# Reading an antibody interface with a Macrococcus SWIM-type domain

The target is a SWIM-type domain-containing protein from Macrococcus, and the sequence may cover just one domain of it. The binder is an antibody Fv.

Target sequence: MNWRSYFKPIILERGKMYCEDDLVEVTYIDKTSINTIVYGTEDYEVEIENIDTDDMTMICDCPYALNDNYCKHIAASMMVFEELEGTVQKTNKKKQNKN

Starting design: VH: QVQLVQSGAEVKKPGSSVKVSCKASGGSIRNSLVSWVRQAPGQGLEWMGWIIPYIDMTNYAQKFQGRVIITADESSNTAYMELNSLKSEDTAVYYCAKKREEEGEPHLILKGFHLDIWGQGTMVTVSS VL: DIVLTQTPLSLPVSLGDQASISCRSSQSRAERRSLKSLHWYLQKPGQSPKLLIYKGSNRFSGVPDRFSGSGSGTDFTLKISRVEAEDLGVYFCSQTTQLLRITFGAGTKLELK

The two are predicted to dock like this:
């Protein structure tokens, strides 16, 4: 699924600028989720869950997102998730994980 | 109390490889971000990379990309760092380190990512 | 990647002195997140590093209140109000990026005159 399709092009560009400025702090990550603090005018909390599923949710506590919009803070967080996720397939894990 | 215990000192020849182990006790590594940091004699600290075991996610410092492999085995509660094509400049103490898990949290919590648990270090000497 | 410049590299003191150690980040945009990504470690001779200050100003558990961290922009400071013998060693600043990549400063050796 192309998560970028949820966003207006200008919002994606603003999100990219936040990433270039190193303004995202990852506070939680797993295979399908990321939580962040994004340092804008205020400190905004972002929670993104169930990534790449029909149940995906993207929440930010900024005023724009609280009015049911997909904000630059969410976009920036997805960009960070995407870059971090891109490293998973490069691990040269030699041993099997056994539960 | 979570503790990290590393494998013993090693002496290696140039061109060979080393694999250092880091076993956790008193807590699981599966919900951890385990970093590897080295220190050459008389020098500062140098971050090499990290692994998040339960999602098998790794990130490597640019200097070591292509030479370092960081892995984990959840069943033995052990992380590993393998450094290939060793040079004399790789002579250093190698540390594993992690952030302490918050009590009762089922998932990795990275609030203010910092390293508050360190292994005892493993001396690796590379000489001809 | 971030470059952290520590000054001084060596800081001779007498016990009871106030000490101040500086760390400067090459990250020009660090002002918004910089203090919150900056940490301080102490390494005593023959020991592993130990966390002292995290997120710029928060003392880690068990760290005496004579240690304090502060900063703004790209300039950060660790202060020790009254140096004790147990404080001697090498102090490293560290900063993390949004991709959780870590950089260390070169270290400042706090030692007796």
């Amino acid at each position: 699924m192309n998560w970028r399709s949820y966003f207006k092009p200008i919002i994606l560009e603003r999100g990219k600028m936040y990433c270039e400025d190193d303004l995202v702090e990852v506070t939680y990550i797993d295979k399908t989720s990321i939580n962040t603090i994004v340092y804008g005018t205020e400190d905004y909390e972002v929670e993104i869950e169930n990534i790449d599923t029909d149940d995906m949710t993207m929440i930010c506590d900024c005023p724009y997102a609280l009015n049911d919009n997909y904000c630059k803070h969410i976009a920036a967080s997805m960009m960070v998730f995407e870059e971090l996720e891109g490293t998973v397939q490069k691990t040269n894990k030699k041993k099997q994980n056994k539960n | 109390q979570v503790q990290l215990v590393q494998s013993g000192a090693e002496v290696k020849k140039p061109g060979s490889s080393v694999k250092v182990s880091c076993k956790a006790s008193g807590g699981s590594i599966r919900n951890s971000l385990v970093s590897w940091v080295r220190q050459a004699p008389g020098q500062g600290l140098e971050w090499m990379g990290w692994i998040i075991p339960y999602i098998d996610m790794t990130n490597y410092a640019q200097k070591f990309q292509g030479r370092v492999i960081i892995t984990a085995d959840e069943s033995s509660n052990t992380a590993y760092m393998e450094l290939n094509s060793l040079k004399s400049e790789d002579t250093a103490v190698y540390y594993c380190a992690k952030k302490r898990e918050e009590e009762g949290e089922p998932h990795l919590i990275l609030k203010g990512f910092h390293l508050d648990i360190w292994g005892q270090g493993t001396m690796v000497t590379v000489s001809s | 990647d971030i470059v952290l410049t520590q000054t001084p590299l060596s800081l001779p003191v007498s016990l009871g002195d106030q000490a101040s150690i500086s760390c400067r980040s090459s990250q020009s945009r660090a002002e918004r997140r910089s203090l919150k990504s900056l940490h301080w470690y102490l390494q005593k001779p023959g020991q592993s590093p130990k966390l002292l200050i995290y997120k710029g100003s928060n003392r880690f558990s068990g760290v005496p209140d004579r240690f304090s961290g502060s900063g703004s922009g790209t300039d950060f400071t660790l202060k020790i109000s009254r140096v004790e013998a147990e404080d001697l060693g090498v102090y490293f600043c560290s900063q993390t990026t949004q991709l959780l990549r870590i950089t260390f400063g070169a270290g400042t050796k706090l030692e007796l005159k």

Numbering is sequential along each chain. Antibody residues are labelled heavy or light, and all others belong to the target. Structures and binding changes alike come from computational prediction rather than measurement.

The heavy chain starts out against a target strand and helix. CDR-H3 runs alongside the strand from Glu25 to Tyr28, while CDR-H2 covers Ile29 to Lys31 and reaches Leu84 on the helix. The light chain presents the basic side chains of CDR-L1 to Asp21, Asp22 and Asp43, and its CDR-L3 settles between the Cys19 to Val24 segment and that same helix. Each round mutates the baseline, meaning the best design so far.

## 1. Heavy Asn59Trp and light Arg29Glu

The variant with heavy Asn59Trp and light Arg29Glu is predicted to bind far less avidly than the baseline, so neither mutation is kept. In CDR-L1, light Arg29 forms a salt bridge with Asp21 and a hydrogen bond to the Glu20 backbone. Glutamate loses both and brings negative charge to an acidic patch. In CDR-H2, heavy Asn59 only grazes Leu84, whereas tryptophan packs against Leu84 and Thr87. Charge repulsion is a plausible cause, but the bulky ring could also be responsible.

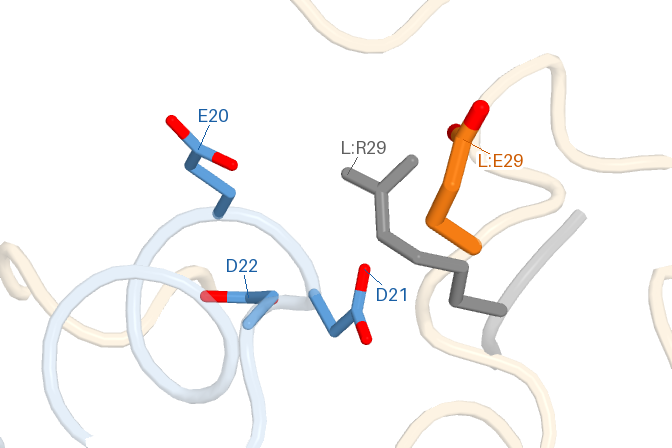
Light Arg29Glu beside Glu20, Asp21 and Asp22, with the old side chain gray, the new one orange and target residues blue. Throughout, dashed lines are the polar contacts of just the one model drawn; only those that persist from model to model count as bonds in the text.

## 2. Light Arg29Ala and light Thr96Asn

Incorporating light Arg29Ala and light Thr96Asn is expected to leave affinity about the same, and the baseline stands. Alanine still touches Asp21 but gives up the salt bridge and hydrogen bond. Light position 96, in CDR-L3, skims Asp22 with either side chain. Elsewhere, heavy Asp56 and Thr58 gain contacts with Gln89, and heavy Gly112 loses its hydrogen bond to Glu25. Unless those gains mask a cost, the arginine's salt bridge contributes little.

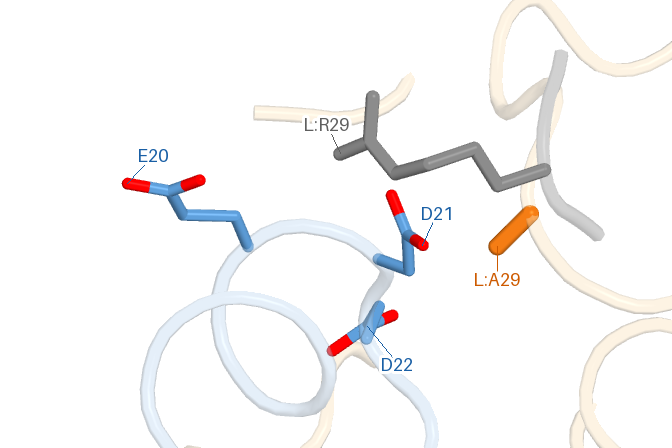
Light Arg29Ala with target Glu20, Asp21 and Asp22.

## 3. Heavy Ile55Val and heavy Leu110Tyr

Bearing heavy Ile55Val and heavy Leu110Tyr, the binder is modelled to bind less strongly, and both are dropped. Valine preserves the CDR-H2 packing against Asp30 and Lys31. In CDR-H3, tyrosine keeps the packing and backbone hydrogen bond with Thr27 but loses leucine's contact with Val26. Light Arg29 also slips off Glu20. An aromatic ring may fit this strand less well than leucine, though the paired mutations leave the cause open.

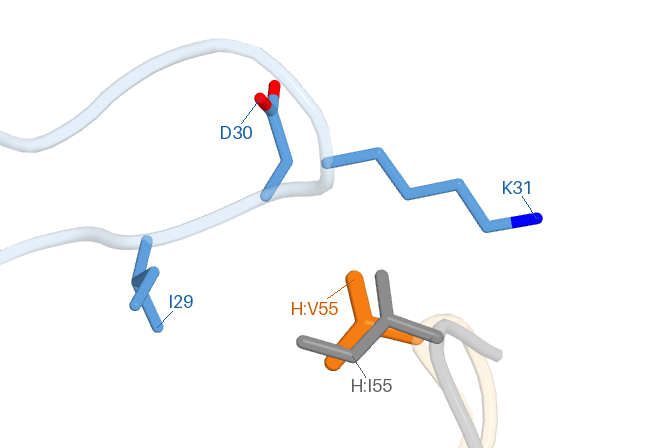
Heavy Ile55Val with target Ile29, Asp30 and Lys31.

## 4. Heavy His107Phe and light Leu38Phe

Carrying heavy His107Phe and light Leu38Phe, the modelled complex appears about as stable as the baseline, which stays in place. Heavy His107, in CDR-H3, both packs against Tyr28 and hydrogen bonds to it, while phenylalanine offers only the packing. Light position 38 has no lasting target contact in either form. Light Arg29 loses its Glu20 packing and Asp21 salt bridge, so apparently neither these nor the histidine's hydrogen bond is essential.

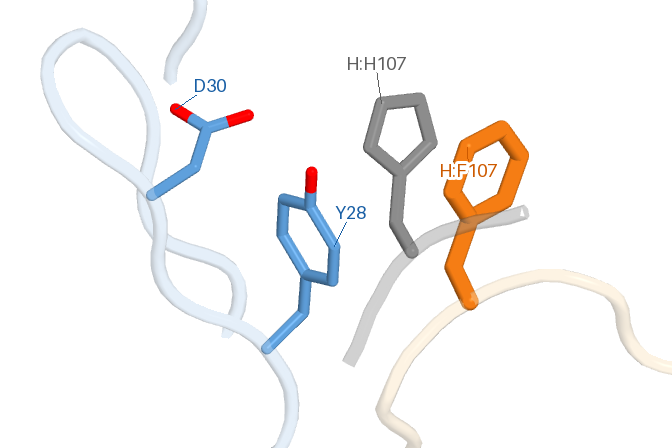
Heavy His107Phe with target Tyr28 and Asp30.

## 5. Light Gln98Asn

The binder with light Gln98Asn should, by prediction, bind less avidly than the baseline, so glutamine stays. From CDR-L3, its side chain hydrogen bonds to the backbones of Cys19, Leu23 and Val24. Asparagine has the same amide on a stalk one carbon shorter. It keeps the Cys19 bond but loses the other two, along with its packing on Cys19, which suggests that reach matters here. Light Arg29 again loses its Glu20 packing and Asp21 salt bridge.

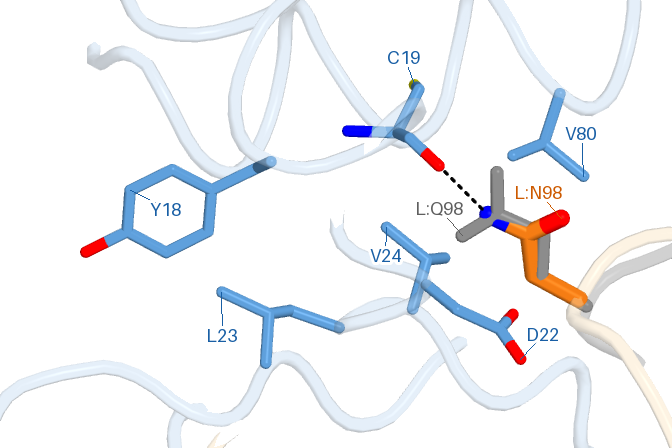
Light Gln98Asn among target Tyr18, Cys19, Asp22, Leu23, Val24 and Val80.

## 6. Heavy Tyr54Phe

The heavy Tyr54Phe variant is predicted to bind about as well as the baseline and is not adopted. Removing the hydroxyl from this CDR-H2 ring removes a hydrogen bond to the Ile29 backbone, while packing against Asp30 persists. Light Arg33 gains contact with Glu25, and light Arg29 loses contact with Glu20. The hydroxyl seems dispensable, perhaps because water can satisfy the same backbone group.

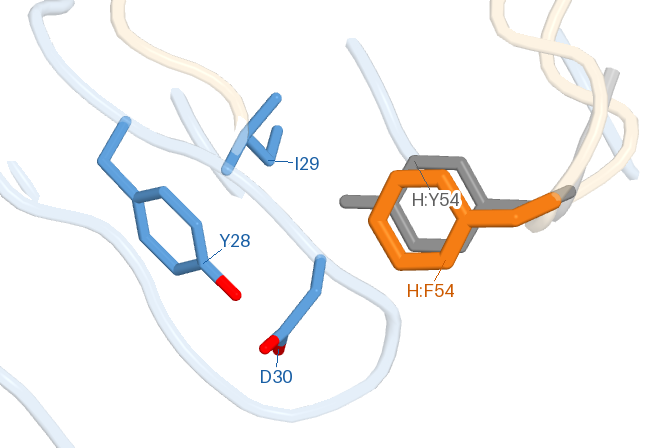
Heavy Tyr54Phe with target Tyr28, Ile29 and Asp30.

## 7. Heavy Tyr54Phe and light Arg33Lys

Incorporating heavy Tyr54Phe and light Arg33Lys boosts predicted affinity, and this pair becomes the baseline. The phenylalanine behaves as before, and light Arg29 again leaves Glu20. In CDR-L1, lysine retains arginine's salt bridge and backbone hydrogen bond with Asp22, as well as the packing on Leu23 and Tyr39. It no longer packs against Asp22 but adds a hydrogen bond to the Val24 backbone.

Since heavy Tyr54Phe alone is neutral, the gain points to the lysine, at least in this pairing. Its compact ammonium group may fit among these oxygens better than a broad, flat guanidinium.

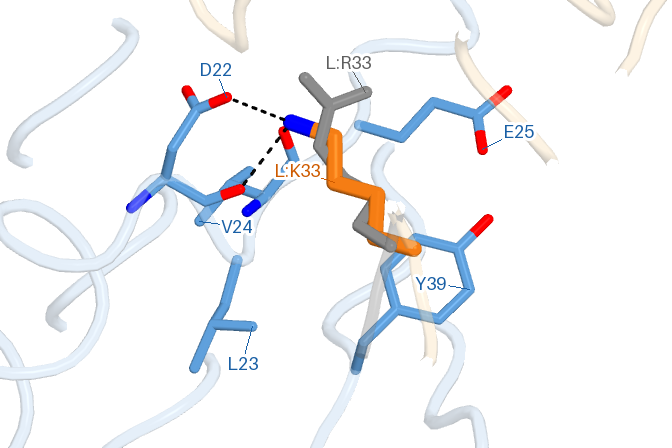
Light Arg33Lys among target Asp22, Leu23, Val24, Glu25 and Tyr39.

## 8. Light Gln98Asn

Bearing light Gln98Asn, the new baseline is computed to bind less strongly, and the mutation is discarded. Asparagine again misses the Leu23 and Val24 backbones, although it still packs against Asp22, Val24 and Val80. This time light Lys55, in CDR-L2, also loses its salt bridge with Glu25. The same local loss in two backgrounds strengthens the case for glutamine's length.

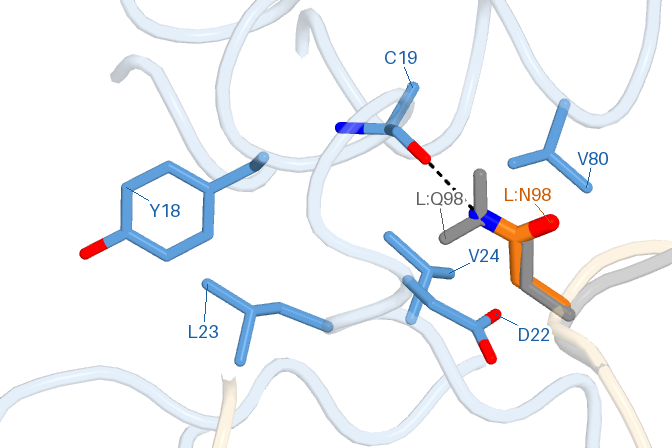
Light Gln98Asn with target Tyr18, Cys19, Asp22, Leu23, Val24 and Val80.

## 9. Heavy Gly112Asn

Carrying heavy Gly112Asn, the modelled complex appears more stable than the baseline, and the mutation is carried forward. This CDR-H3 glycine hydrogen bonds to Glu25 in the starting design but hardly reaches it in the current baseline. Asparagine restores the bond, and heavy Ile55 gains packing against Ile29. Because the bond comes from the binder's backbone, the side chain may help indirectly, by steadying a loop that glycine leaves flexible.

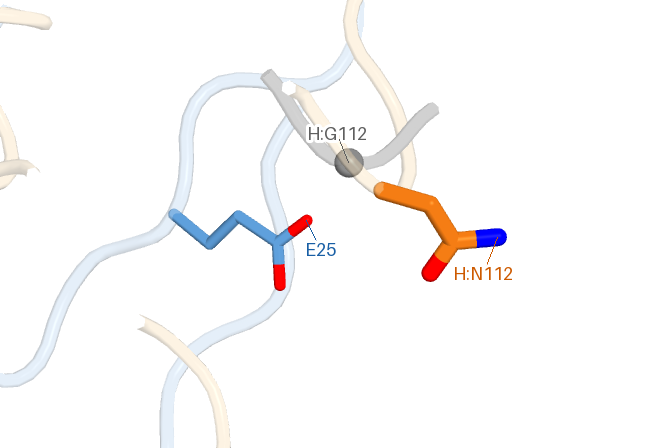
Heavy Gly112Asn beside target Glu25.

## 10. Light Arg29His

The binder with light Arg29His is expected to bind about as avidly as the baseline, so arginine remains. Histidine, mostly uncharged at neutral pH, packs against Asp21 without forming the salt bridge. This single mutation supports the reading of round 2, that positive charge is optional here.

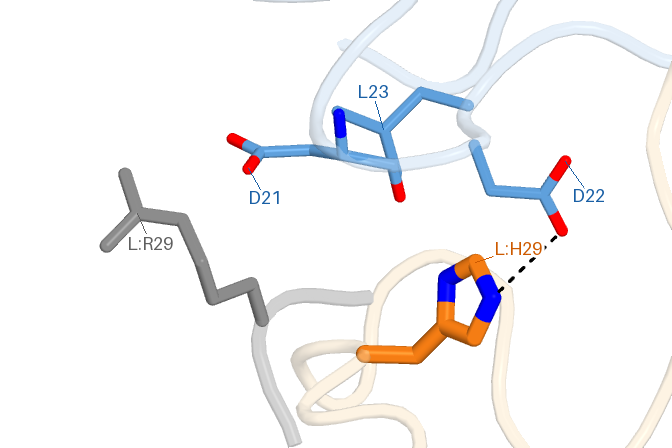
Light Arg29His with target Asp21, Asp22 and Leu23.

## 11. Light Arg29Gln

The light Arg29Gln variant is likely, by prediction, to match the baseline and is not retained. Glutamine leaves Asp21 altogether and hydrogen bonds to Asp22 instead. The position evidently accepts quite different neutral side chains, although that does not show that it accepts an acidic one.

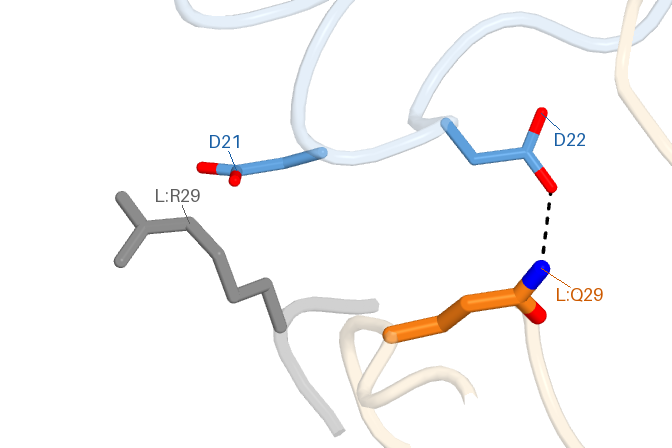
Light Arg29Gln near target Asp21 and Asp22, with the old binder laid onto the new pose.

## 12. Light Arg32Pro

Incorporating light Arg32Pro leaves predicted affinity about the same, and the baseline is unchanged. In the baseline, this CDR-L1 arginine hydrogen bonds to the backbone of Gly40, in a target loop. Proline cannot donate that bond but packs against Leu23 and Tyr39, while light Lys33 gains packing on Val24. This could be an even trade, or the position may simply matter little.

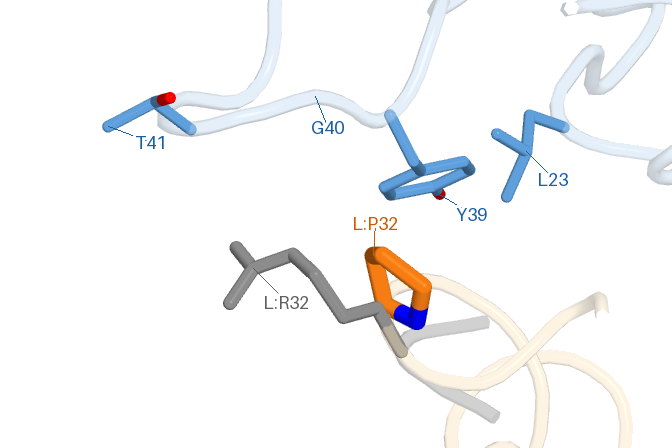
Light Arg32Pro with target Leu23, Tyr39, Gly40 and Thr41.

## 13. Heavy Ile109Gln and light Arg32Ser

Bearing heavy Ile109Gln and light Arg32Ser, the binder is modelled to bind with similar strength, and neither is kept. Heavy position 109, in CDR-H3, merely brushes Thr27 before and after. Serine gives up the Gly40 hydrogen bond and makes scant contact with Leu23 and Tyr39, while heavy Lys111 gains packing on Ile37. Alongside the proline result, this suggests that light position 32 carries little of the interface.

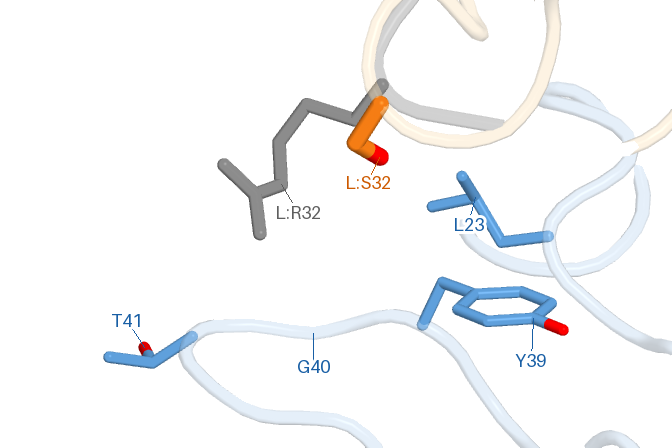
Light Arg32Ser with target Leu23, Tyr39, Gly40 and Thr41.

## 14. Light Gln27Asn

Carrying light Gln27Asn, the predicted complex appears as stable as the baseline, which is retained. The shorter CDR-L1 amide exchanges packing against Asp22 for a hydrogen bond to it, and light Ala30 also comes to rest on Asp22. The added bond brings no evident benefit, possibly because it only replaces bonds to water.

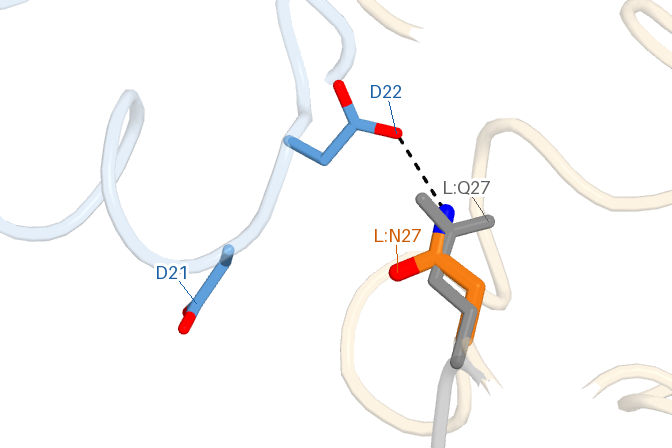
Light Gln27Asn beside target Asp21 and Asp22.

## 15. Heavy Met57Ile and light Leu99Arg

The binder with heavy Met57Ile and light Leu99Arg is predicted to bind far less avidly than the baseline, and both are rejected. Heavy Met57, in CDR-H2, lies against Ile29, Leu84 and Val88, while light Leu99, in CDR-L3, lies against Glu83 and Leu84. The variant cannot be placed reliably on the target, so its contacts are unknown. Branched isoleucine may lack methionine's reach, or arginine may bring charge onto a hydrophobic surface despite nearby Glu83. Either mutation, or both, could be responsible.

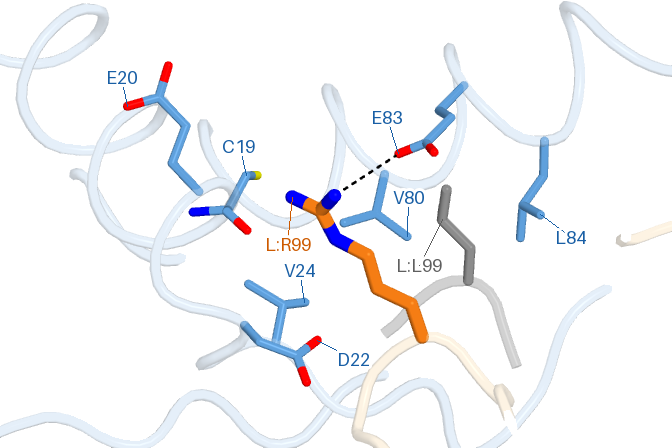
Light Leu99Arg with target Cys19, Glu20, Asp22, Val24, Val80, Glu83 and Leu84.

## 16. Heavy Ile52Tyr and heavy Ile55Val

The variant with heavy Ile52Tyr and heavy Ile55Val is expected to bind about as well as the baseline and does not replace it. Within CDR-H2, tyrosine packs against Ile29, which heavy Ile52 scarcely reaches, while valine loses Ile29 but keeps Asp30 and Lys31. Heavy Thr58, Leu108 and Leu110 gain contacts with Gln89, Thr27 and Tyr28, respectively. Valine's tolerance here hints that heavy Leu110Tyr causes the loss in round 3, though heavy Tyr52 may be compensating.

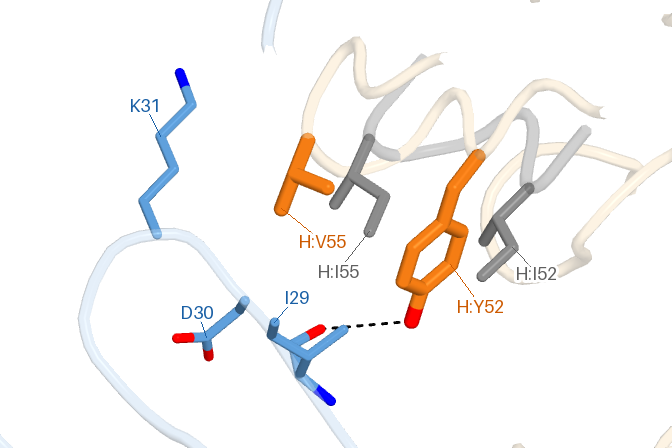
Heavy Ile55Val and heavy Ile52Tyr with target Ile29, Asp30 and Lys31.

## What this target wants from a binder

The best design is the baseline from round 9, carrying heavy Tyr54Phe, heavy Gly112Asn and light Arg33Lys. It has a confidently modelled interface and is predicted to bind better than the starting design.

Final design: VH: QVQLVQSGAEVKKPGSSVKVSCKASGGSIRNSLVSWVRQAPGQGLEWMGWIIPFIDMTNYAQKFQGRVIITADESSNTAYMELNSLKSEDTAVYYCAKKREEEGEPHLILKNFHLDIWGQGTMVTVSS VL: DIVLTQTPLSLPVSLGDQASISCRSSQSRAERKSLKSLHWYLQKPGQSPKLLIYKGSNRFSGVPDRFSGSGSGTDFTLKISRVEAEDLGVYFCSQTTQLLRITFGAGTKLELK

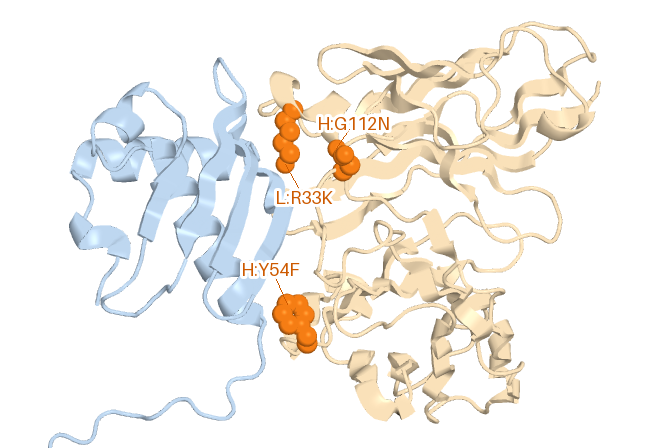
The final complex, with the target pale blue, the binder pale orange and side chains that differ from the start as orange spheres.

The predictions favor polar groups that reach the target's backbone around Cys19 to Val24. Light position 98 needs glutamine's length, and light position 33 does better with lysine, which engages both Asp22 and the Val24 backbone. Along the adjoining strand, they favor asparagine over glycine at heavy 112 and, less certainly, leucine at heavy 110 against Val26 and Thr27.

They also favor preserving the hydrophobic cover that heavy Met57 and light Leu99 give to Leu84, although these two are only tested together. Heavy position 54 accepts either phenylalanine or tyrosine against Asp30, and light positions 27, 29 and 32 tolerate the neutral replacements tried.

The clearest thing to avoid is shortening light Gln98. The largest predicted losses come from pairing light Glu29 with heavy Trp59, and heavy Ile57 with light Arg99. These call for caution about adding negative charge beside Glu20 and Asp21, or disturbing the packing around Leu84.